Q: The target is an EthD domain-containing protein from Sphingomonas: MIVVSVMYGPDARFDEDYYLATHMPLVRERWHGLLSDARVLKGLPAPDGAKPAYQIMAELTFPSPAELQQAMGGPHAAEIMADIANFTDARPVMQVSSLID

The starting binder is a nanobody, numbered sequentially along its chain: QVQLQESGGGLVQAGGSLRLSCAASGQTSRLTQMGWFRQAPGKEREFVALIRLSSGSTYYADSVQGRFTISRDNAETTVYLQMNSLKPEDTAVYYCAAFRFEIGPYLYAEVYWGQGTQVTVSS

Structure prediction before any mutation:
């Protein structure tokens, strides 16, 4: 299992309604058959009110590196990346990890 | 650093044609795909057409399939959008976009945007 973590910093405008109603359904639809899971996490403030390191994180799970390569090499990665401008000015950090438990 | 310069927008009657061009300059050797997006007033920016620079494979939004053709000039990282049978609903600012996708410990995904060119289709 390969997990791509897509993480948006705390200080930028972020349109959660668009993200959940439009962007994430687009991702799941366009990469249908390539993704095995897609989850969205909202960062919580610290008990003292400090902002989280990331306000929104998506965890995109692929069965293997082959499906990730097909997703990024296919026609839909460009459409999905271009849609980011519709909900945030942030440039996400995107880390590739393997599932180890 | 990649810079994109669009040209070819304008006013045209319904049923007419326009040809947009987009020249990429700077560090273009790592670009993987180029394409066109559009934004009408009060609407989100939407996909129009894409071309993969390695293979020349093309992809289109359903709303333009059969009417628009994306092509490229291999010698000078330049893409074109031939827009035929234009309709009033094609009225928008058209943006060129260029993409760089690399998979490593981080997913490097970079998008570069042009400044946009207005296309207005009168009825």
């Amino acid at each position: 299992m390969i997990v791509v973590s897509v993480m948006y910093g705390p200080d930028a405008r972020f349109d959660e309604d668009y993200y959940l109603a439009t962007h994430m359904p687009l991702v799941r639809e366009r990469w249908h058959g390539l993704l095995s899971d897609a989850r969205v996490l909202k960062g919580l403030p610290a008990p003292d009110g400090a902002k989280p390191a990331y306000q929104i994180m998506a965890e995109l799970t692929f069965p293997s590196p082959a499906e990730l390569q097909q997703a990024m090499g296919g026609p839909h990665a460009a459409e999905i990346m271009a849609d980011i401008a519709n909900f945030t000015d942030a440039r996400p950090v995107m880390q590739v990890s393997s599932l180890i438990d | 650093q990649v810079q994109l310069q669009e040209s070819g927008g304008g006013l045209v009657q319904a049923g007419g044609s326009l040809r947009l061009s987009c020249a990429a300059s700077g560090q273009t050797s790592r670009l993987t795909q180029m394409g066109w997006f559009r934004q009408a007033p009060g609407k989100e920016r939407e996909f129009v057409a894409l071309i993969r620079l390695s293979s020349g494979s093309t992809y289109y939004a359903d709303s333009v399939q059969g009417r628009f053709t994306i092509s490229r000039d291999n010698a000078e990282t330049t893409v074109y959008l031939q827009m035929n049978s234009l309709k009033p609903e094609d009225t928008a600012v058209y943006y060129c976009a260029a993409f760089r996708f690399e998979i490593g410990p981080y997913l490097y995904a970079e998008v570069y945007w042009g400044q946009g060119t207005q296309v207005t289709v009168s009825s």

All structures and outcomes here are computed predictions, not measurements.

I only have budget for variants that improve binding. Does mutating binder Leu50 to Phe, Tyr59 to Phe and Leu107 to Ile qualify?

A: In CDR2, Leu50 touches target Pro75 and Ala78, and Tyr59 touches Pro75. In CDR3, Leu107 meets target Met72 and Met94, with a backbone hydrogen bond to the latter. The variant doesn't qualify; predicted binding goes down. Phe50 loses Ala78, Phe59 disengages, and Ile107 trades Met72 for target Val4 and Val96. Looser packing around Ala78 may be responsible.

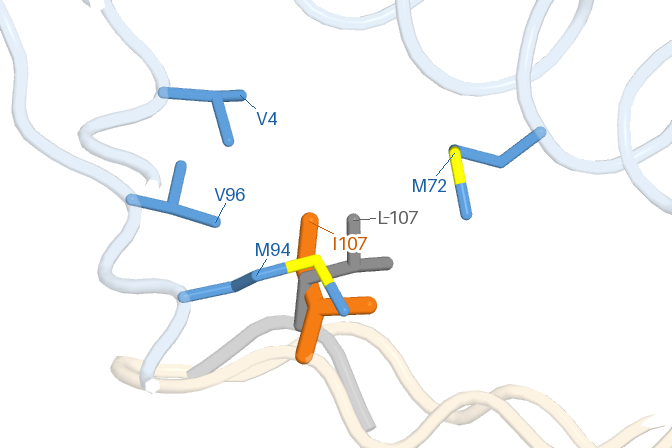
Binder Leu107 to Ile, with the old side chain gray, the new one orange, and target Val4, Met72, Met94 and Val96 blue. Only one of the repeated predictions is pictured each time, with dashes for its possible hydrogen bonds; the text counts only contacts that most of the models share.

Q: Should I prioritize Tyr59 to Arg, Phe101 to Trp and Tyr108 to Gly?

A: Tyr59 rests on target Pro75. In CDR3, Phe101 covers target Met72, Ala77, Ala78 and Met81, while Tyr108 grazes Arg91. Deprioritize it; predicted binding falls. No reliable bound arrangement emerges, so contacts cannot explain the loss.

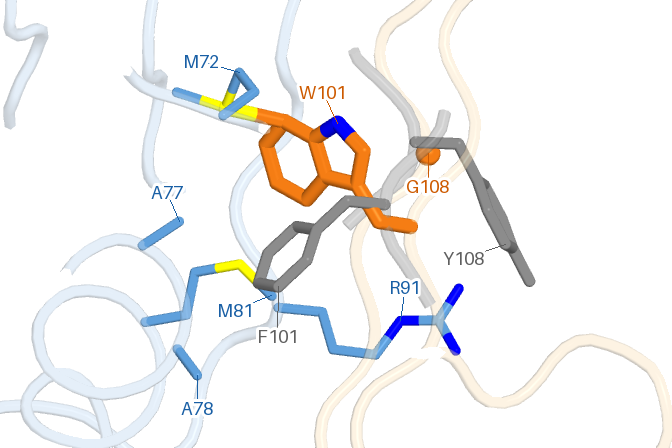
Binder Phe101 to Trp and Tyr108 to Gly, with target Met72, Ala77, Ala78, Met81 and Arg91.

Q: Predict the consequence of Leu107 to Ile and Tyr108 to Trp for target engagement.

A: Leu107 lies against target Met72 and Met94, and Tyr108 skims Arg91. Engagement is predicted to stay about the same. Ile107 keeps leucine's contacts and adds target Val4 and Val96, while Trp108 finds no lasting partner. This hydrophobic patch seems to accept either isomer.

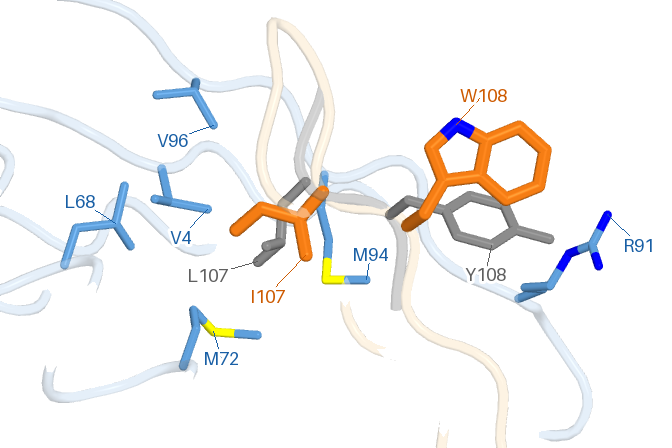
Binder Leu107 to Ile and Tyr108 to Trp, with target Val4, Met72, Arg91, Met94 and Val96.

Q: Does Phe99 to Ile with Ile103 to Lys and Leu107 to Tyr earn a place in my budget?

A: These CDR3 residues all touch the target: Phe99 at Ala78 and Ala82, Ile103 at Leu68, Gln69 and Met72, and Leu107 at Met72 and Met94. It doesn't; predicted binding drops sharply. The binder cannot be placed with confidence, but a charge and a bulky phenol may suit this largely nonpolar surface poorly.

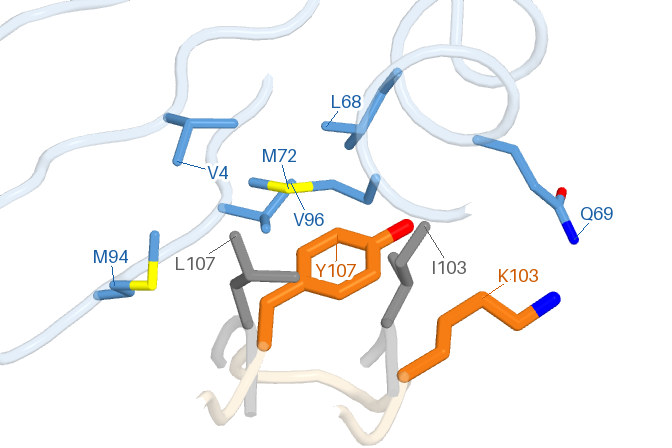
Binder Leu107 to Tyr and Ile103 to Lys, with target Leu68, Gln69, Met72 and Met94.

Q: Should Gln33 to Phe be a priority?

A: Gln33, in CDR1, only brushes target Met72, Gly73, Gly74 and Ala78. Yes, prioritize it; predicted binding rises greatly. Phe33 settles against target Gly73, Gly74 and Pro75, and binder Leu107 gains target Val96. Glycines leave the backbone exposed, and a flat ring probably covers it and the neighbouring proline better than a flexible amide does. This becomes the working design.

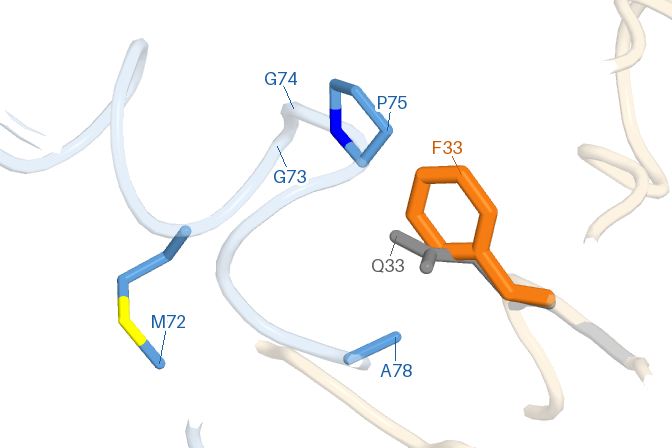
Binder Gln33 to Phe, with target Met72, Gly73, Gly74, Pro75 and Ala78.

Q: What do Phe33 to Leu, Tyr59 to Thr and Ala109 to Pro do to engagement?

A: Phe33 covers target Gly73 through Pro75, Tyr59 meets Pro75, and Ala109 in CDR3 touches target Met81 and Met94. Predicted engagement is much weaker, with no dependable complex to inspect. Losing the ring at 33 or constraining the loop with proline could each contribute.

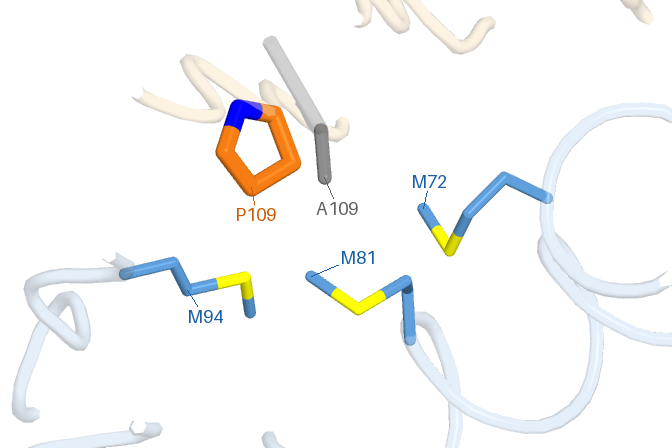
Binder Ala109 to Pro, with target Met72, Met81 and Met94.

Q: Does Leu50 to Gly with Leu107 to Phe qualify for my budget?

A: Leu50 contacts target Pro75 and Ala78, and Leu107 contacts target Met72, Met94 and Val96. It doesn't; computed binding goes far down. Gly50 loses contact, Phe107 loses Met72, and the binder shifts, breaking the backbone hydrogen bond from its framework Arg45 to target Asn86. Removing bulk in one place while adding it in another may tilt the interface.

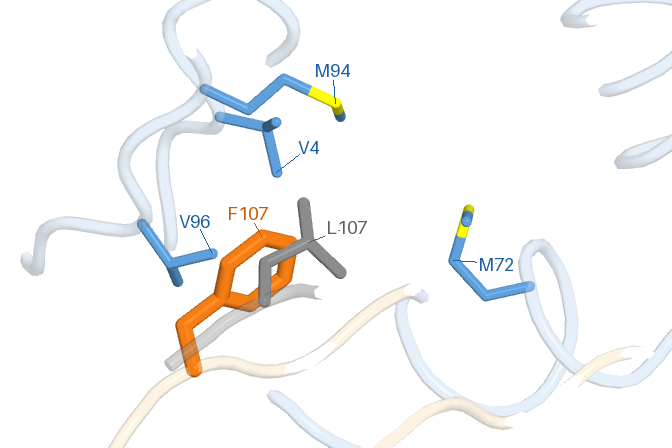
Binder Leu107 to Phe, with target Val4, Met72, Met94 and Val96.

Q: Should I prioritize Leu50 to Met, Ala109 to Tyr and Glu110 to Tyr?

A: Leu50 touches target Pro75 and Ala78, Ala109 touches Met81 and Met94, and Glu110 in CDR3 forms a salt bridge with target Arg91. No; predicted binding falls. Met50 keeps only Ala78. Tyr109 retains both methionines and adds a backbone hydrogen bond to Arg91, but Tyr110 hardly reaches that arginine. Losing the salt bridge, along with binder Arg45's bond to target Asn86, may outweigh the gains.

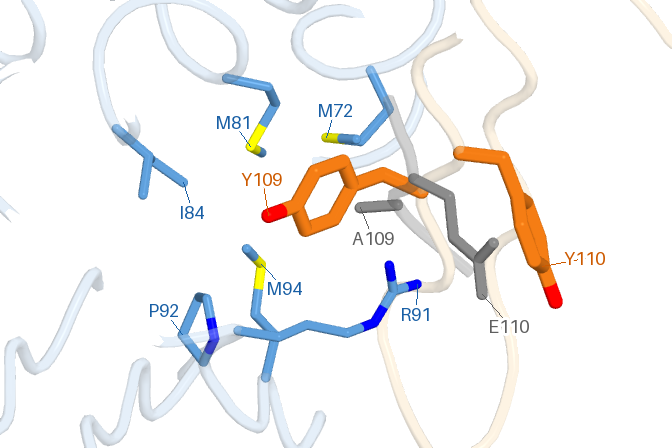
Binder Ala109 to Tyr and Glu110 to Tyr, with target Met81, Arg91 and Met94.

Q: Predict the effect of Leu107 to Val and Ala109 to Lys.

A: Leu107 sits among target Met72, Met94 and Val96, and Ala109 against Met81 and Met94. Expect much weaker engagement. The binding geometry is uncertain, though valine may be too short for its patch and lysine poorly accommodated beside the methionines.

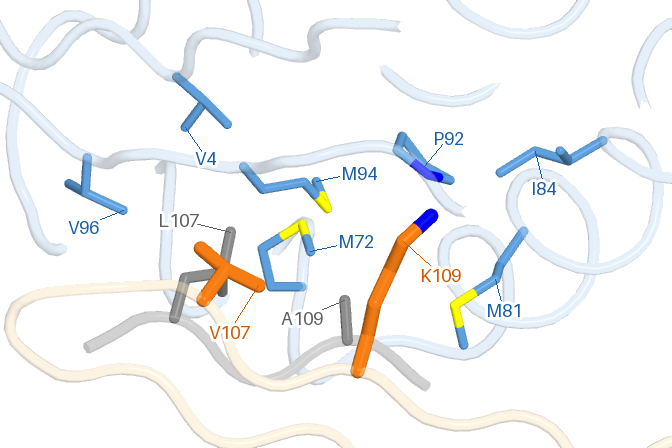
Binder Ala109 to Lys and Leu107 to Val, with target Met72, Met81, Met94 and Val96.

Q: Is Ile103 to Tyr worth my budget?

A: Ile103 leans on target Leu68, Gln69 and Met72. It isn't; predicted binding is essentially flat. Tyr103 keeps Leu68 and Gln69 and reaches target Pro65 but gives up Met72, plausibly an even exchange.

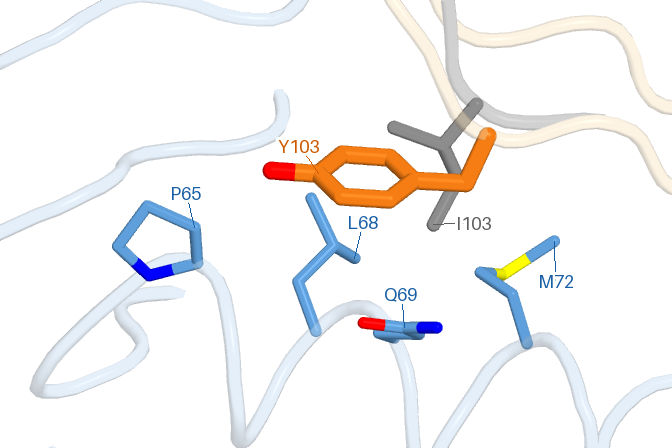
Binder Ile103 to Tyr, with target Pro65, Leu68, Gln69 and Met72.

Q: Should I give priority to Phe33 to His, Phe99 to Ile and Phe101 to Trp?

A: On the target, Phe33 covers Gly73 through Pro75; Phe99 meets Ala78, Met81 and Ala82; and Phe101 meets Met72, Ala77, Ala78 and Met81. No; modelled binding falls steeply. His33 and Ile99 touch only Ala78, while Trp101 exchanges Ala78 for target Met94 and hydrogen-bonds to Met72's backbone. That bond probably cannot make up for the reduced packing at 33 and 99.

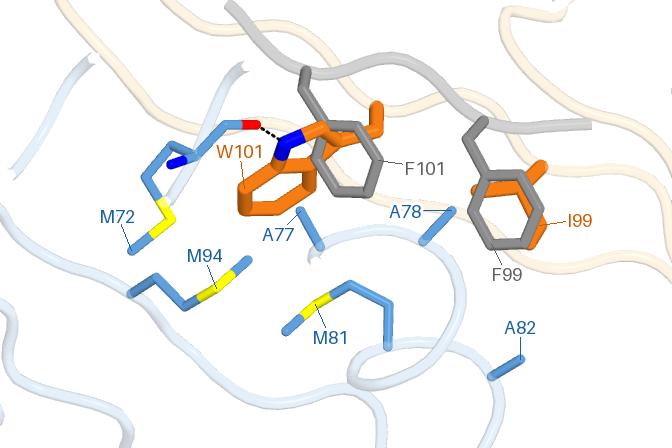
Binder Phe101 to Trp and Phe99 to Ile, with target Met72, Ala78, Met81, Ala82 and Met94.

Q: How does engagement respond to Phe101 to Ile, Ile103 to Tyr and Pro105 to Glu?

A: Phe101 contacts target Met72, Ala77, Ala78 and Met81, and Ile103 contacts Leu68, Gln69 and Met72. Pro105, also in CDR3, has no stable partner in the working design. Engagement is predicted to be stronger. Ile101 keeps the same partners, Tyr103 meets target Gln69, Met72 and Gly73, and Glu105 stays free. A smaller side chain at 101 may let the loop settle better, but the contacts don't establish the cause, and Tyr103 alone is neutral. All three mutations enter the working design.

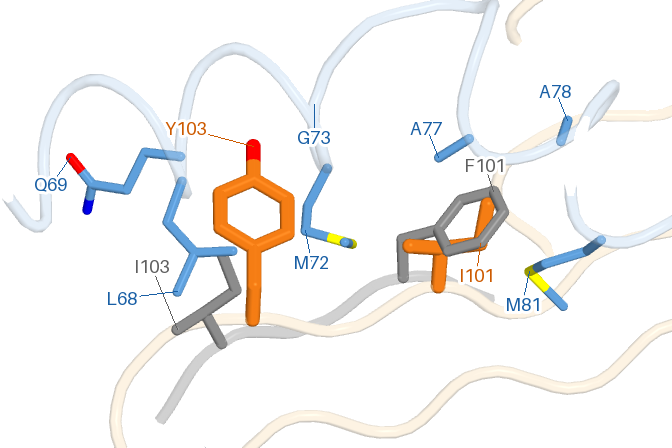
Binder Phe101 to Ile and Ile103 to Tyr, with target Gln69, Met72, Gly73, Ala78 and Met81.

Q: Does Phe33 to Lys with Phe99 to Trp qualify as an improvement?

A: Phe33 now rests on target Pro75, and Phe99 on Ala78, Met81 and Ala82. It doesn't; predicted binding goes far down. With no trustworthy placement, the reasons are guesses: lysine puts a charge where a ring lay, and tryptophan may crowd the target helix.

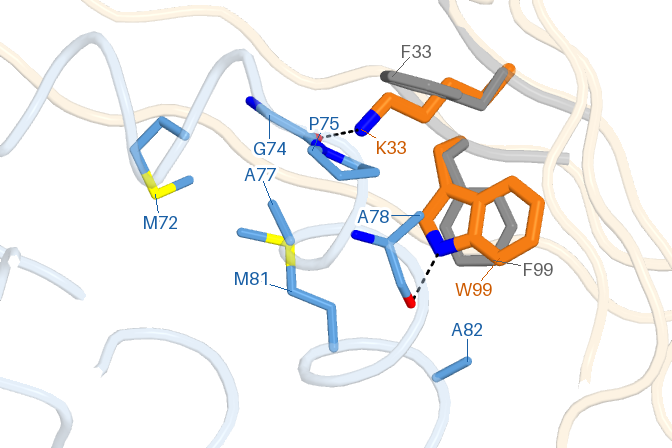
Binder Phe33 to Lys and Phe99 to Trp, with target Pro75, Ala78, Met81 and Ala82.

Q: Should I prioritize Arg52 to Pro and Val111 to Phe?

A: Arg52 in CDR2 hydrogen-bonds to the backbone of target Gly73, and Val111 in CDR3 just grazes target Met81. No; predicted binding falls heavily, and the complex is too uncertain to read. Proline cannot donate that hydrogen bond and may distort CDR2, though the added bulk at 111 could also matter.

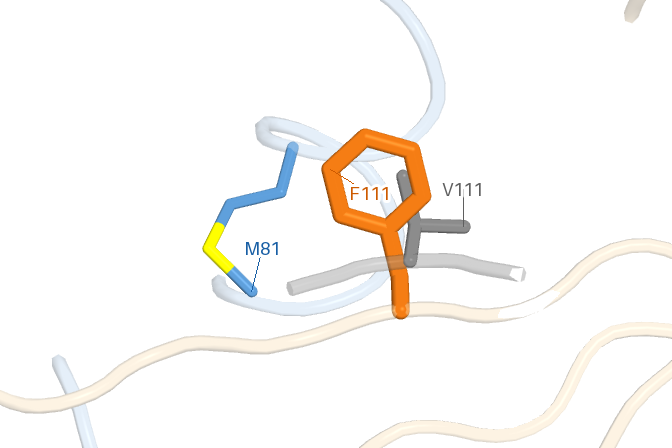
Binder Val111 to Phe, with target Met81.

Q: Predict the consequence of Tyr59 to Arg and Ile101 to Leu.

A: Tyr59 touches target Pro75, and Ile101 touches Met72, Ala77, Ala78 and Met81. Expect stronger engagement. Arg59 keeps Pro75 and forms a salt bridge with target Glu79, though it approaches the like charge of target Arg30. Leu101 releases Met81, while binder Tyr103 trades target Gly73 for Pro65, Leu68 and Val96. The salt bridge and repacking may both help. Arg59 also appears in the weaker variant with Trp101 and Gly108, so its companions seem to matter. Both mutations join the working design.

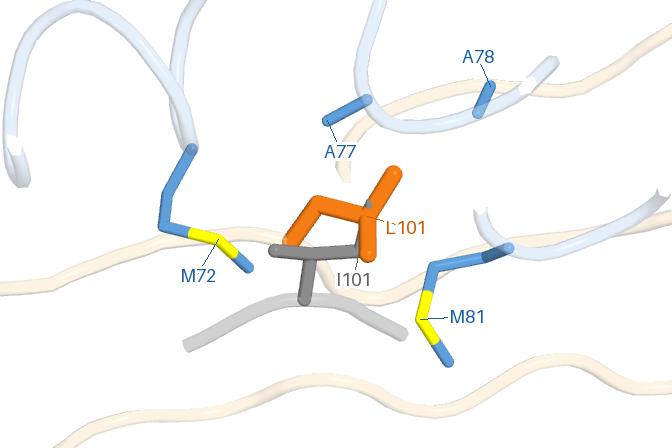
Binder Ile101 to Leu, with target Met72, Ala77, Ala78 and Met81.

Q: Does Phe33 to Tyr with Tyr103 to Thr and Tyr108 to Arg make my budget?

A: Phe33 now only skims target Met72, Gly73 and Gly74. Tyr103 spans target Pro65, Leu68, Gln69, Met72 and Val96, and Tyr108 brushes Met72. It doesn't; predicted binding drops sharply. Tyr33 hydrogen-bonds to the glycine backbones and touches target Pro75, but Thr103 keeps only Gln69 and Met72, Arg108 has no lasting contact, and binder Leu101 loses Met72. The lost hydrophobic coverage probably outweighs the new bonds.

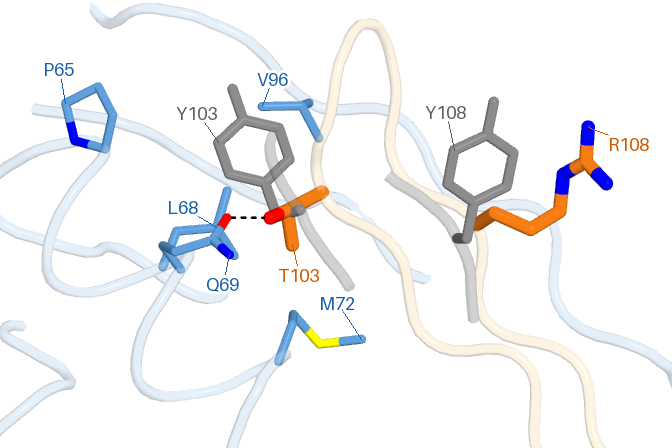
Binder Tyr103 to Thr and Tyr108 to Arg, with target Pro65, Leu68, Gln69, Met72 and Val96.

Q: Which design comes out best overall?

A: The working design carrying Gln33 to Phe, Tyr59 to Arg, Phe101 to Leu, Ile103 to Tyr and Pro105 to Glu, which is predicted to bind far better than the start, with a confidently modelled interface: QVQLQESGGGLVQAGGSLRLSCAASGQTSRLTFMGWFRQAPGKEREFVALIRLSSGSTRYADSVQGRFTISRDNAETTVYLQMNSLKPEDTAVYYCAAFRLEYGEYLYAEVYWGQGTQVTVSS

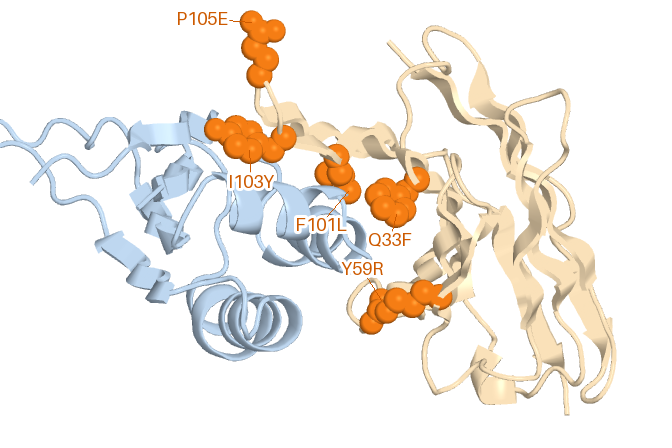
The whole final complex, with the target pale blue, the binder pale orange and side chains that differ from the start as orange spheres.

Q: What does this target want from a binder?

A: The predictions favor a hydrophobic CDR3 face. Binder Phe99 and a medium aliphatic residue at 101 lie on the target helix around Ala78, Tyr103 reaches toward target Leu68, Leu or Ile at 107 covers target Met72, Met94 and Val96, and Ala109 fits against target Met81.

Around that core, they favor binder Leu50 on target Ala78, Arg52 bonding to target Gly73 and Arg59 pairing with target Glu79, while the framework holds target Ala82 and Asn86. Phe at binder position 33 gives the only gain traced to a single mutation, although its contact is light in the final model.

They disfavor variants that put lysine at binder positions 33, 103 or 109, put proline at 52 or 109, or strip bulk from 50 or 103. Those warnings come from combined mutations, so the blame on any one residue remains tentative.